The target is MobC, a plasmid mobilization relaxosome protein from Ruminococcus.

Target sequence: SYFIPLRLRCQVLLYYIIQINENELKEIHRIANNVANNINQIAHRANVTNKVYKEDIEEIKELGDKLWRPLLFLQTKVAHLKH

Starting minibinder: MTKEEAIDIVETYKKYVEDKIDEIEKSLEEIESQPPDSDNSVLISLFSGEMREVLVALNGIKGVMVEMAAIIREAA

A model of the two together, with the target as the first chain:
Amino acid sequence: SYFIPLRLRCQVLLYYIIQINENELKEIHRIANNVANNINQIAHRANVTNKVYKEDIEEIKELGDKLWRPLLFLQTKVAHLKH
Amino acid sequence: MTKEEAIDIVETYKKYVEDKIDEIEKSLEEIESQPPDSDNSVLISLFSGEMREVLVALNGIKGVMVEMAAIIREAA
Repeated sequence: SYFIPLRLRCQVLLYYIIQINENELKEIHRIANNVANNINQIAHRANVTNKVYKEDIEEIKELGDKLWRPLLFLQTKVAHLKH
Repeated sequence: MTKEEAIDIVETYKKYVEDKIDEIEKSLEEIESQPPDSDNSVLISLFSGEMREVLVALNGIKGVMVEMAAIIREAA
């Protein structure tokens, strides 16, 4: 009968789990960097001009929404890793 | 990949998120220190509220990364 050694299977599963999480971590970093850069641009302009526009409110809402799905996905994956 | 390498990856991305949290908190402090003005103060207040919602999400993400590192440390 065919059987992959237990130690090799554990190493492959650990690698696979980390690769998936690393891709999601990388995407979260990309999104967080984009969100922070855009917020800082609006904040800088607001500090110079004392003005925030309705469009700025809509933009930051949309940026914040991009974080929710990655967060929920990671929470679900971490919950499955717990015993 | 070793357990220590996996932890380092998670900790690196956690640090990136922490840095962005710090940047946004600094920007929030600057926005909220502006003098009041009738029309713009409402929009500034709404914007800083949305910044706080972003911080909630980012702190949630950081918290999950803390849990990930802890799980990896305890793995056999």

All structures and outcomes here are computed, and none has been confirmed by experiment.

## Step 1: Position 1

The binder bearing the swap M to F at position 1 is predicted to stick to the target far worse than the starting design, our reference. The binder's flexible N-terminal methionine rests against target I18. A rigid ring may fit there less easily, but the variant has no reliable pose to confirm this, and it is dropped.

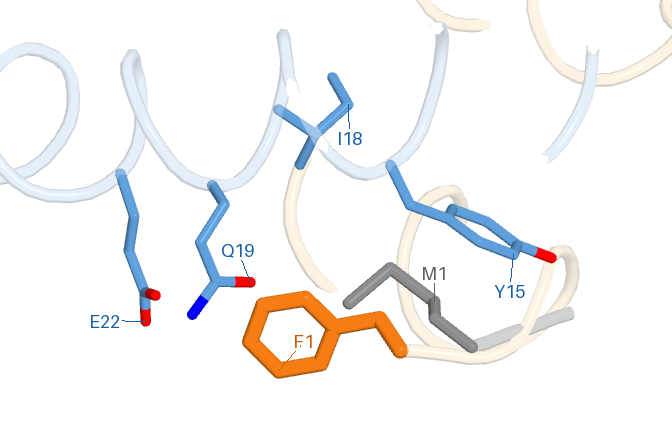
M to F at position 1, with the old side chain in gray, the new one in orange, and target Y15, I18, Q19 and E22 in blue. Dashes in these pictures mark polar contacts in a single prediction; the text follows the consensus of the predictions, so the two can differ.

## Step 2: Positions 40, 50 and 67

Should the binder carry N to H at position 40, E to Q at 50 and E to W at 67, its predicted affinity falls sharply. In the binder's connecting loop, N40 hydrogen-bonds to the backbone of target N50 and V52, which histidine only grazes. On the second helix, Q50 stays against target I60 and K61, while W67 trades a salt bridge with target K82 for packing. The lost polar contacts may matter, but no swap is isolated. The reference stays.

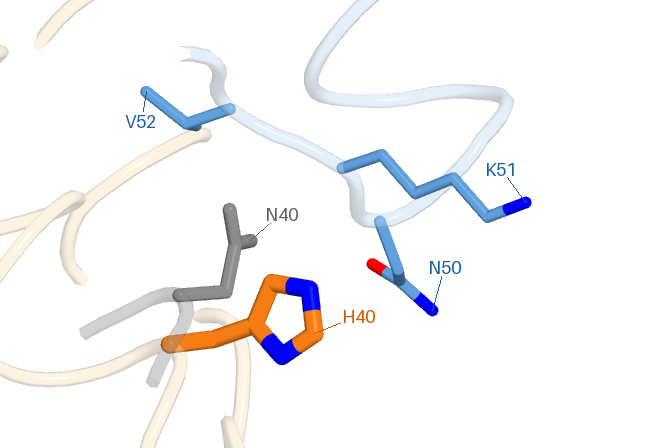
N to H at position 40, beside target N50, K51 and V52.

## Step 3: Positions 23, 60 and 61

Once E to K at position 23, G to S at 60 and I to R at 61 are made, the modelled interaction is severely undermined. Binder E23, on the first helix, hydrogen-bonds to target N40. On the second, G60 lies near target L71, and I61 nestles against target I28, L67 and L71. Burying arginine among these hydrophobic residues is a plausible cost, though the variant's placement is uncertain. All three are discarded.

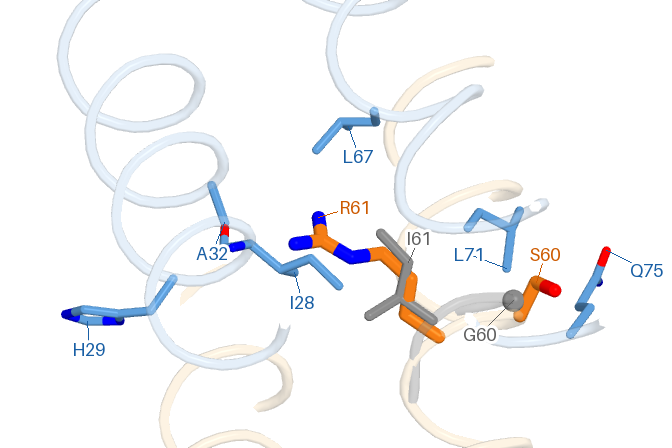
I to R at position 61 and G to S at 60, overlaid on the earlier pose near target I28, L67 and L71.

## Step 4: Position 43

The binder bearing L to V at position 43 is expected to hold the target far less well than the reference. Early in the second helix, binder L43 contacts target V52 and Y53. Valine is shorter and less suited to helices, so it may not reach this patch, although no trustworthy pose emerges. Leucine stays.

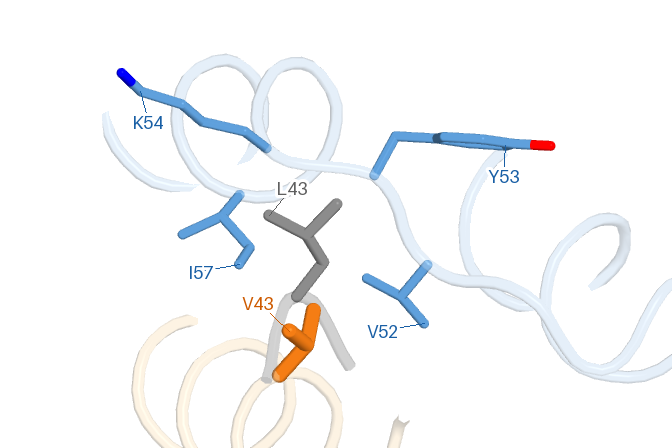
L to V at position 43, near target V52, Y53 and I57.

## Step 5: Position 51

Should the binder carry M to W at position 51, its computed affinity drops steeply. Binder M51 extends from the second helix to target I39 and I60. Tryptophan may be too bulky for that space, but the model cannot place the variant with confidence. The reference is unchanged.

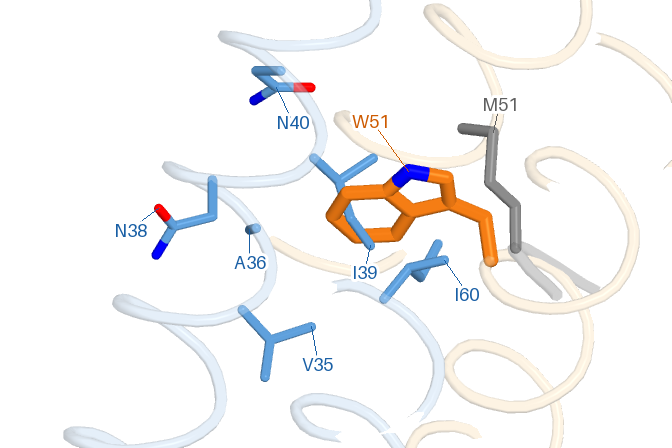
M to W at position 51, overlaid on the earlier pose near target I39 and I60.

## Step 6: Positions 1, 10 and 13

Once M to Y at position 1, V to M at 10 and Y to W at 13 are made, the predicted interaction is greatly weakened. On the first helix, binder V10 brushes target L25, and Y13 lies across target L25, K26 and H29. Each swap adds bulk, and one again puts a ring at the N-terminus. Without a dependable pose the cause stays open, and none is kept.

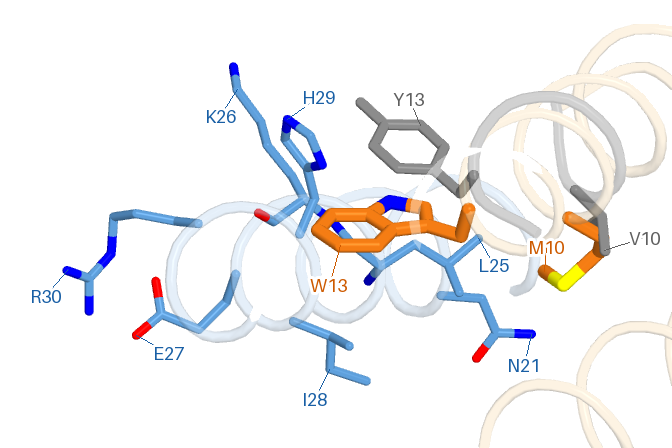
Y to W at position 13 and V to M at 10, overlaid on the earlier pose near target L25, K26 and H29.

## Step 7: Position 9

The binder bearing I to Q at position 9 is predicted to stick better than the reference. On the first helix, binder I9 presses against the charged target E22, whereas glutamine only skims target N21 and E22. A polar amide probably suits these neighbors better, though its light contact explains little. Elsewhere, binder V10 gains packing with target L25 and binder L58 with target A32, while binder K20 moves its hydrogen bond from target N33 to N37. This variant becomes the reference.

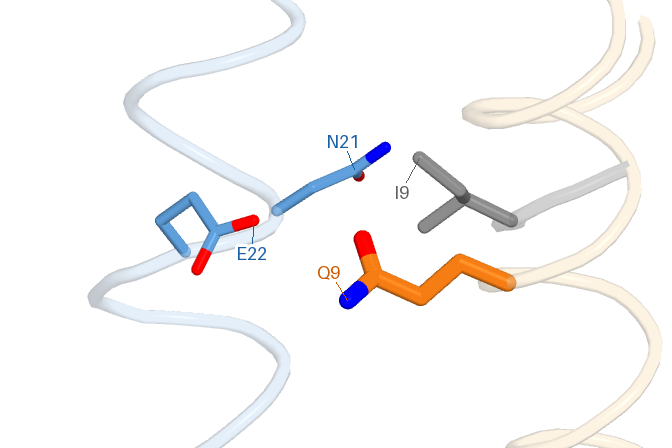
I to Q at position 9, beside target N21 and E22.

## Step 8: Position 13

Should the binder carry Y to F at position 13, its expected affinity falls a long way. Only a hydroxyl is removed, yet the ring leaves target K26 and H29 and sits against L25 and I28. The contacts just gained by binder V10, K20 and L58 also vanish. The polar tip may help orient this side chain, so tyrosine stays.

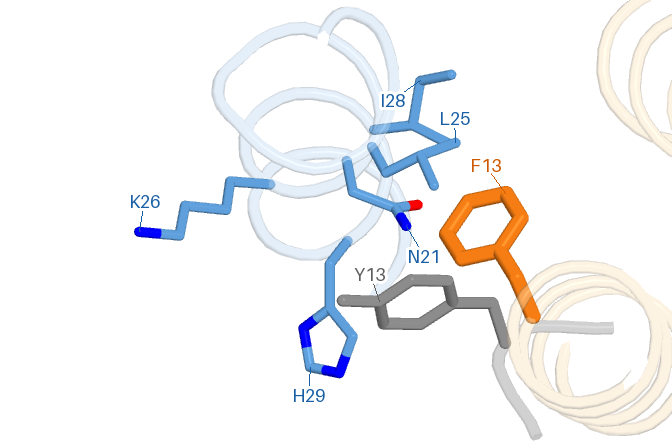
Y to F at position 13, near target L25, K26, I28 and H29.

## Step 9: Position 20

Once K to S at position 20 is made, the modelled interaction is heavily undermined. From the first helix, binder K20 lies along target A36 and hydrogen-bonds to target N37. Serine contacts only target A32, apparently too short to supply both the packing and the bond. Lysine is retained.

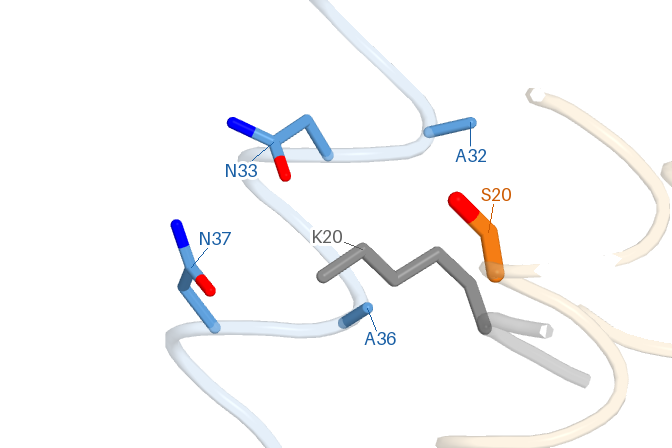
K to S at position 20, near target A32, A36 and N37.

## Step 10: Positions 20, 23 and 51

The binder bearing K to R at position 20, E to Y at 23 and M to V at 51 is predicted to stick far worse than the reference. Arginine keeps the charge near target N37 but changes its geometry, tyrosine replaces the carboxylate bonded to target N40, and valine shortens a side chain already only lightly touching target I39, A43 and I60. No reliable pose helps separate these effects, and the set is dropped.

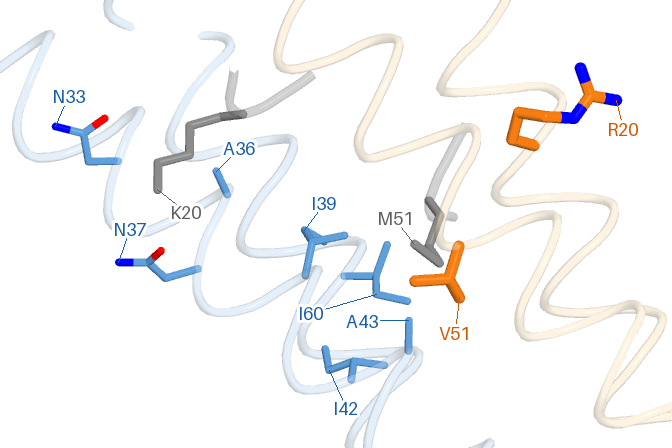
M to V at position 51 and K to R at 20, near target A36, N37, I39 and I60.

## Step 11: Positions 13, 27 and 50

Should the binder carry Y to R at position 13, S to L at 27 and E to D at 50, its computed affinity plunges. Arginine brings positive charge toward target K26, leucine enlarges a small first-helix residue near target N40 and N47, and aspartate shortens the reach to target I60 and K61. Any could contribute, and the variant's pose is uncertain. The reference holds.

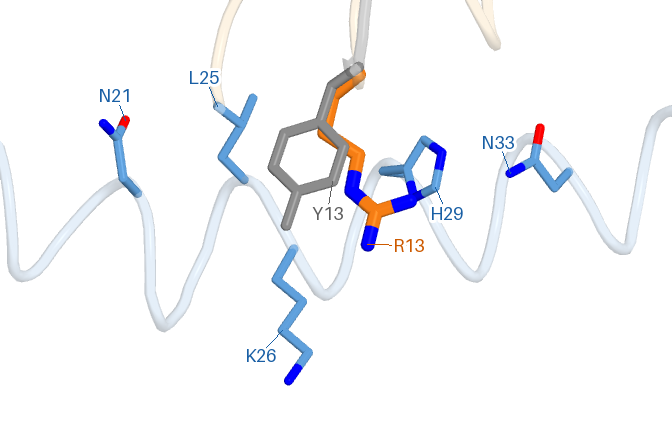
Y to R at position 13, overlaid on the earlier pose near target L25, K26 and H29.

## Step 12: Position 27

Once S to I at position 27 is made, the predicted interaction is much weaker. Binder S27 makes only glancing contact with target N40, A43 and N47, while isoleucine packs against target I39 and N40. However, binder K20 loses target A36 and N37, and binder V10 loses target L25. The extra bulk seems to shift the first helix, so serine stays.

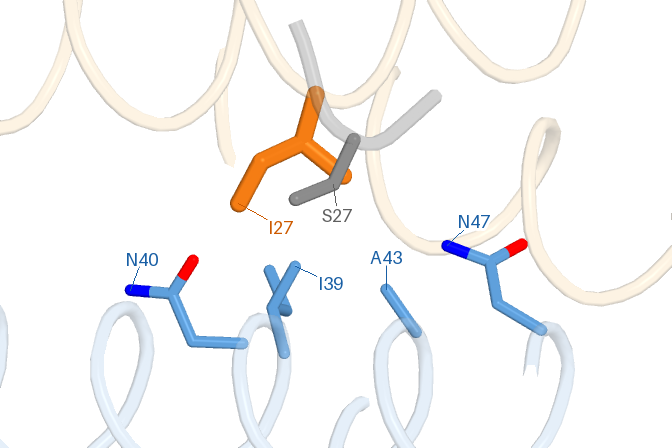
S to I at position 27, near target I39, N40, A43 and N47.

## Step 13: Position 13

The binder bearing Y to D at position 13 is expected to stick worse than the reference. Aspartate keeps contact with target L25 and H29 and hydrogen-bonds to H29, but loses K26. The setback is smaller than with phenylalanine, suggesting that engaging target H29 matters more than a ring alone. Tyrosine, both large and polar, remains.

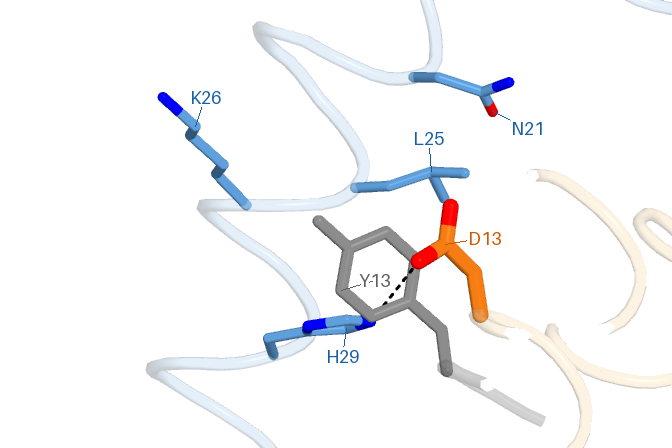
Y to D at position 13, near target L25, K26 and H29.

## Step 14: Position 44

Should the binder carry I to K at position 44, its predicted affinity rises. On the second helix, binder I44 touches target V52. Lysine keeps that contact and adds packing and a hydrogen bond with target N50. Its hydrocarbon stem and charged tip plausibly suit this partly polar target loop. The variant, with Q9 and K44, is the new reference.

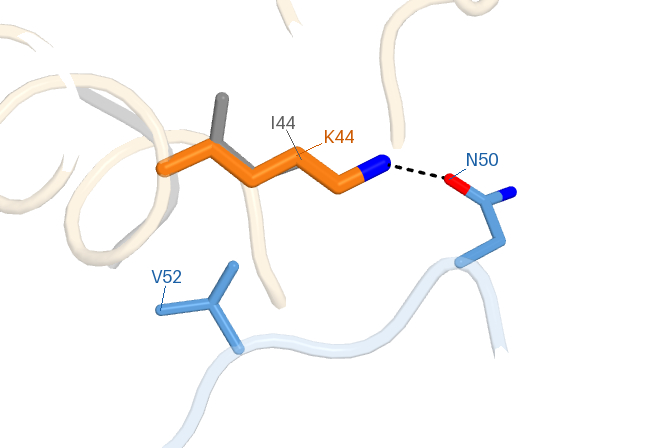
I to K at position 44, beside target N50 and V52.

## Step 15: Positions 16, 24 and 54

Once Y to E at position 16, I to L at 24 and V to A at 54 are made, the modelled interaction is strengthened. On the first helix, binder E16 keeps the tyrosine's contact with target H29 and adds a hydrogen bond, while L24 extends the packing on target A36 and I39 to N40. On the second, A54 loosens contact with target I39, and binder F47 gains target A43 and A46. Binder S27 now hydrogen-bonds to target N40 in place of E23. The helices may seat better, but no single swap can be credited. All three enter the reference.

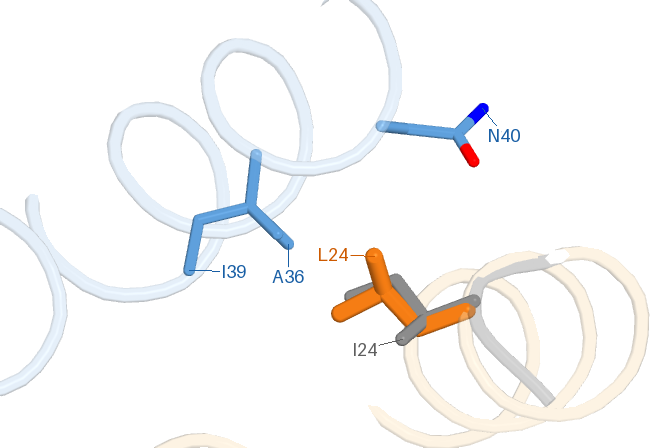
I to L at position 24, beside target A36, I39 and N40.

## Step 16: Position 40

The binder bearing N to M at position 40 is predicted to stick about as well as the reference. The loop residue exchanges its hydrogen bond to the backbone of target V52 for packing against target K51 and V52. These may roughly balance, so the bond appears replaceable here. With no clear gain, asparagine stays.

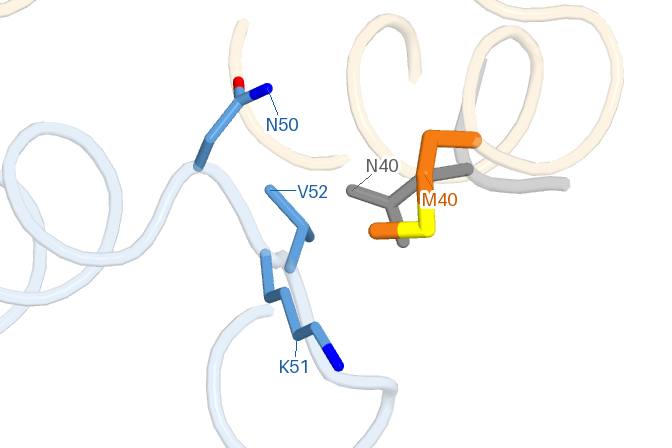
N to M at position 40, beside target N50, K51 and V52.

## Step 17: Positions 13, 27 and 40

Should the binder carry Y to R at position 13, S to K at 27 and N to G at 40, its expected affinity falls sharply. The swaps replace the ring against target H29, lengthen the serine bonded to target N40, and remove the side chain that meets target V52. The result fits the earlier sensitivity of positions 13 and 27, but there is no convincing pose and the cause is unresolved. None is carried forward.

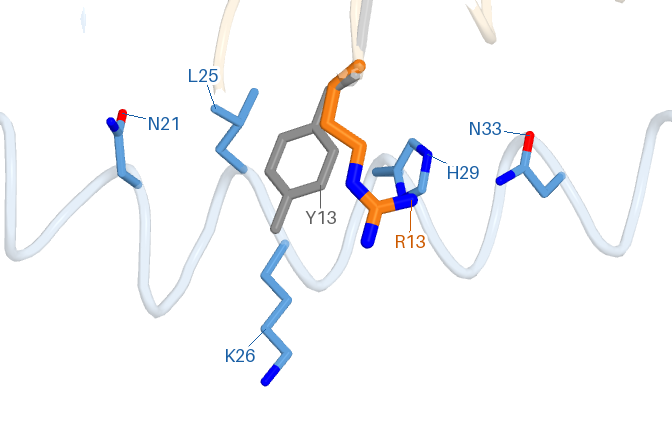
Y to R at position 13, overlaid on the earlier pose near target L25, K26 and H29.

## Step 18: Position 43

Once L to F at position 43 is made, the predicted interaction is roughly preserved. Phenylalanine keeps leucine's contacts with target V52 and I57 and adds Y53 and K54. Set beside the valine result, this suggests that the site needs sufficient reach but does not reward further bulk. Leucine remains.

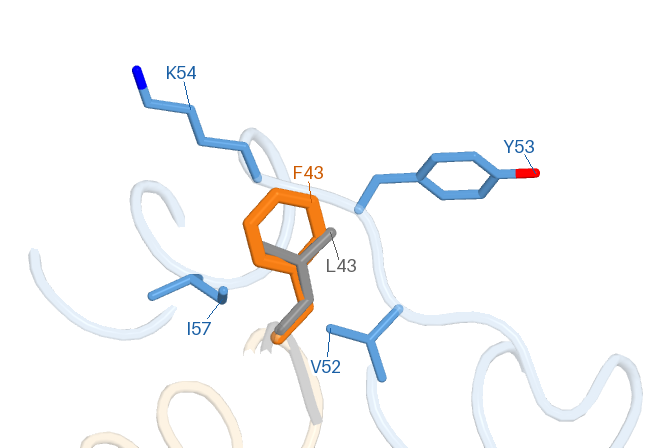
L to F at position 43, beside target V52, Y53, K54 and I57.

## Step 19: Position 71

The binder bearing I to V at position 71 is computed to stick about as well as the reference. Late in the second helix, both side chains rest against target L81 and K82, so isoleucine's extra carbon seems dispensable. The reference is kept.

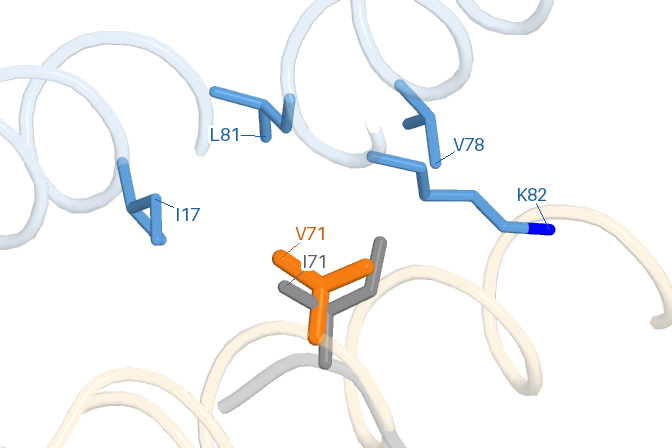
I to V at position 71, near target V78, L81 and K82.

## The best design

The best design is the reference from step 15: MTKEEAIDQVETYKKEVEDKIDELEKSLEEIESQPPDSDNSVLKSLFSGEMREALVALNGIKGVMVEMAAIIREAA

It carries Q9, E16, L24, K44 and A54. It is predicted to bind far better than the start, and its interface is modelled with confidence. Here binder Q9 hydrogen-bonds to target N21 and E22.

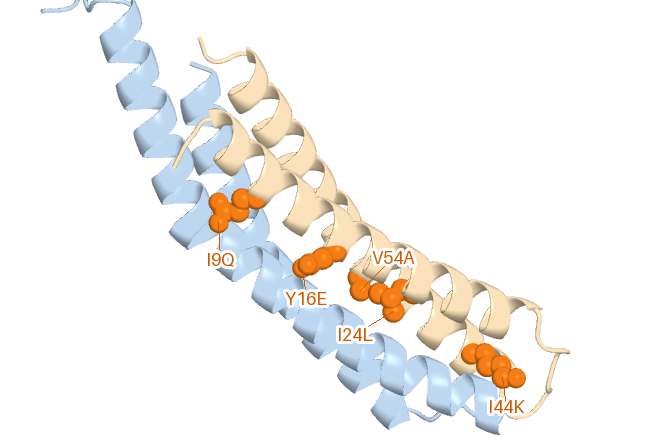
The final complex, with the target in pale blue, the binder in pale orange, and side chains that differ from the start as orange spheres.

## What this target wants

The predictions favor hydrophobic packing along the binder's second helix. F47 and M51 cover the target patch around I39, A43 and I60, while L58, I61, V64 and M68 continue along target A32, L67, L71, V78 and L25, though most of these binder positions are not tested alone. Position 43 suits leucine or phenylalanine, and position 71 isoleucine or valine.

Where the target is polar, the predictions favor polar partners on the binder: glutamine at 9, tyrosine at 13, a long lysine at 20, a small serine at 27 and lysine at 44. E16, L24 and A54 are supported only as a group. Position 40 accepts hydrogen bonding or packing.

The predictions argue against phenylalanine at 1 or 13, aspartate at 13, shortening at 20 or 43, isoleucine at 27 and tryptophan at 51. Extra contact alone does not guarantee better predicted binding, so each side chain should match both the space and the polarity of the target surface it faces.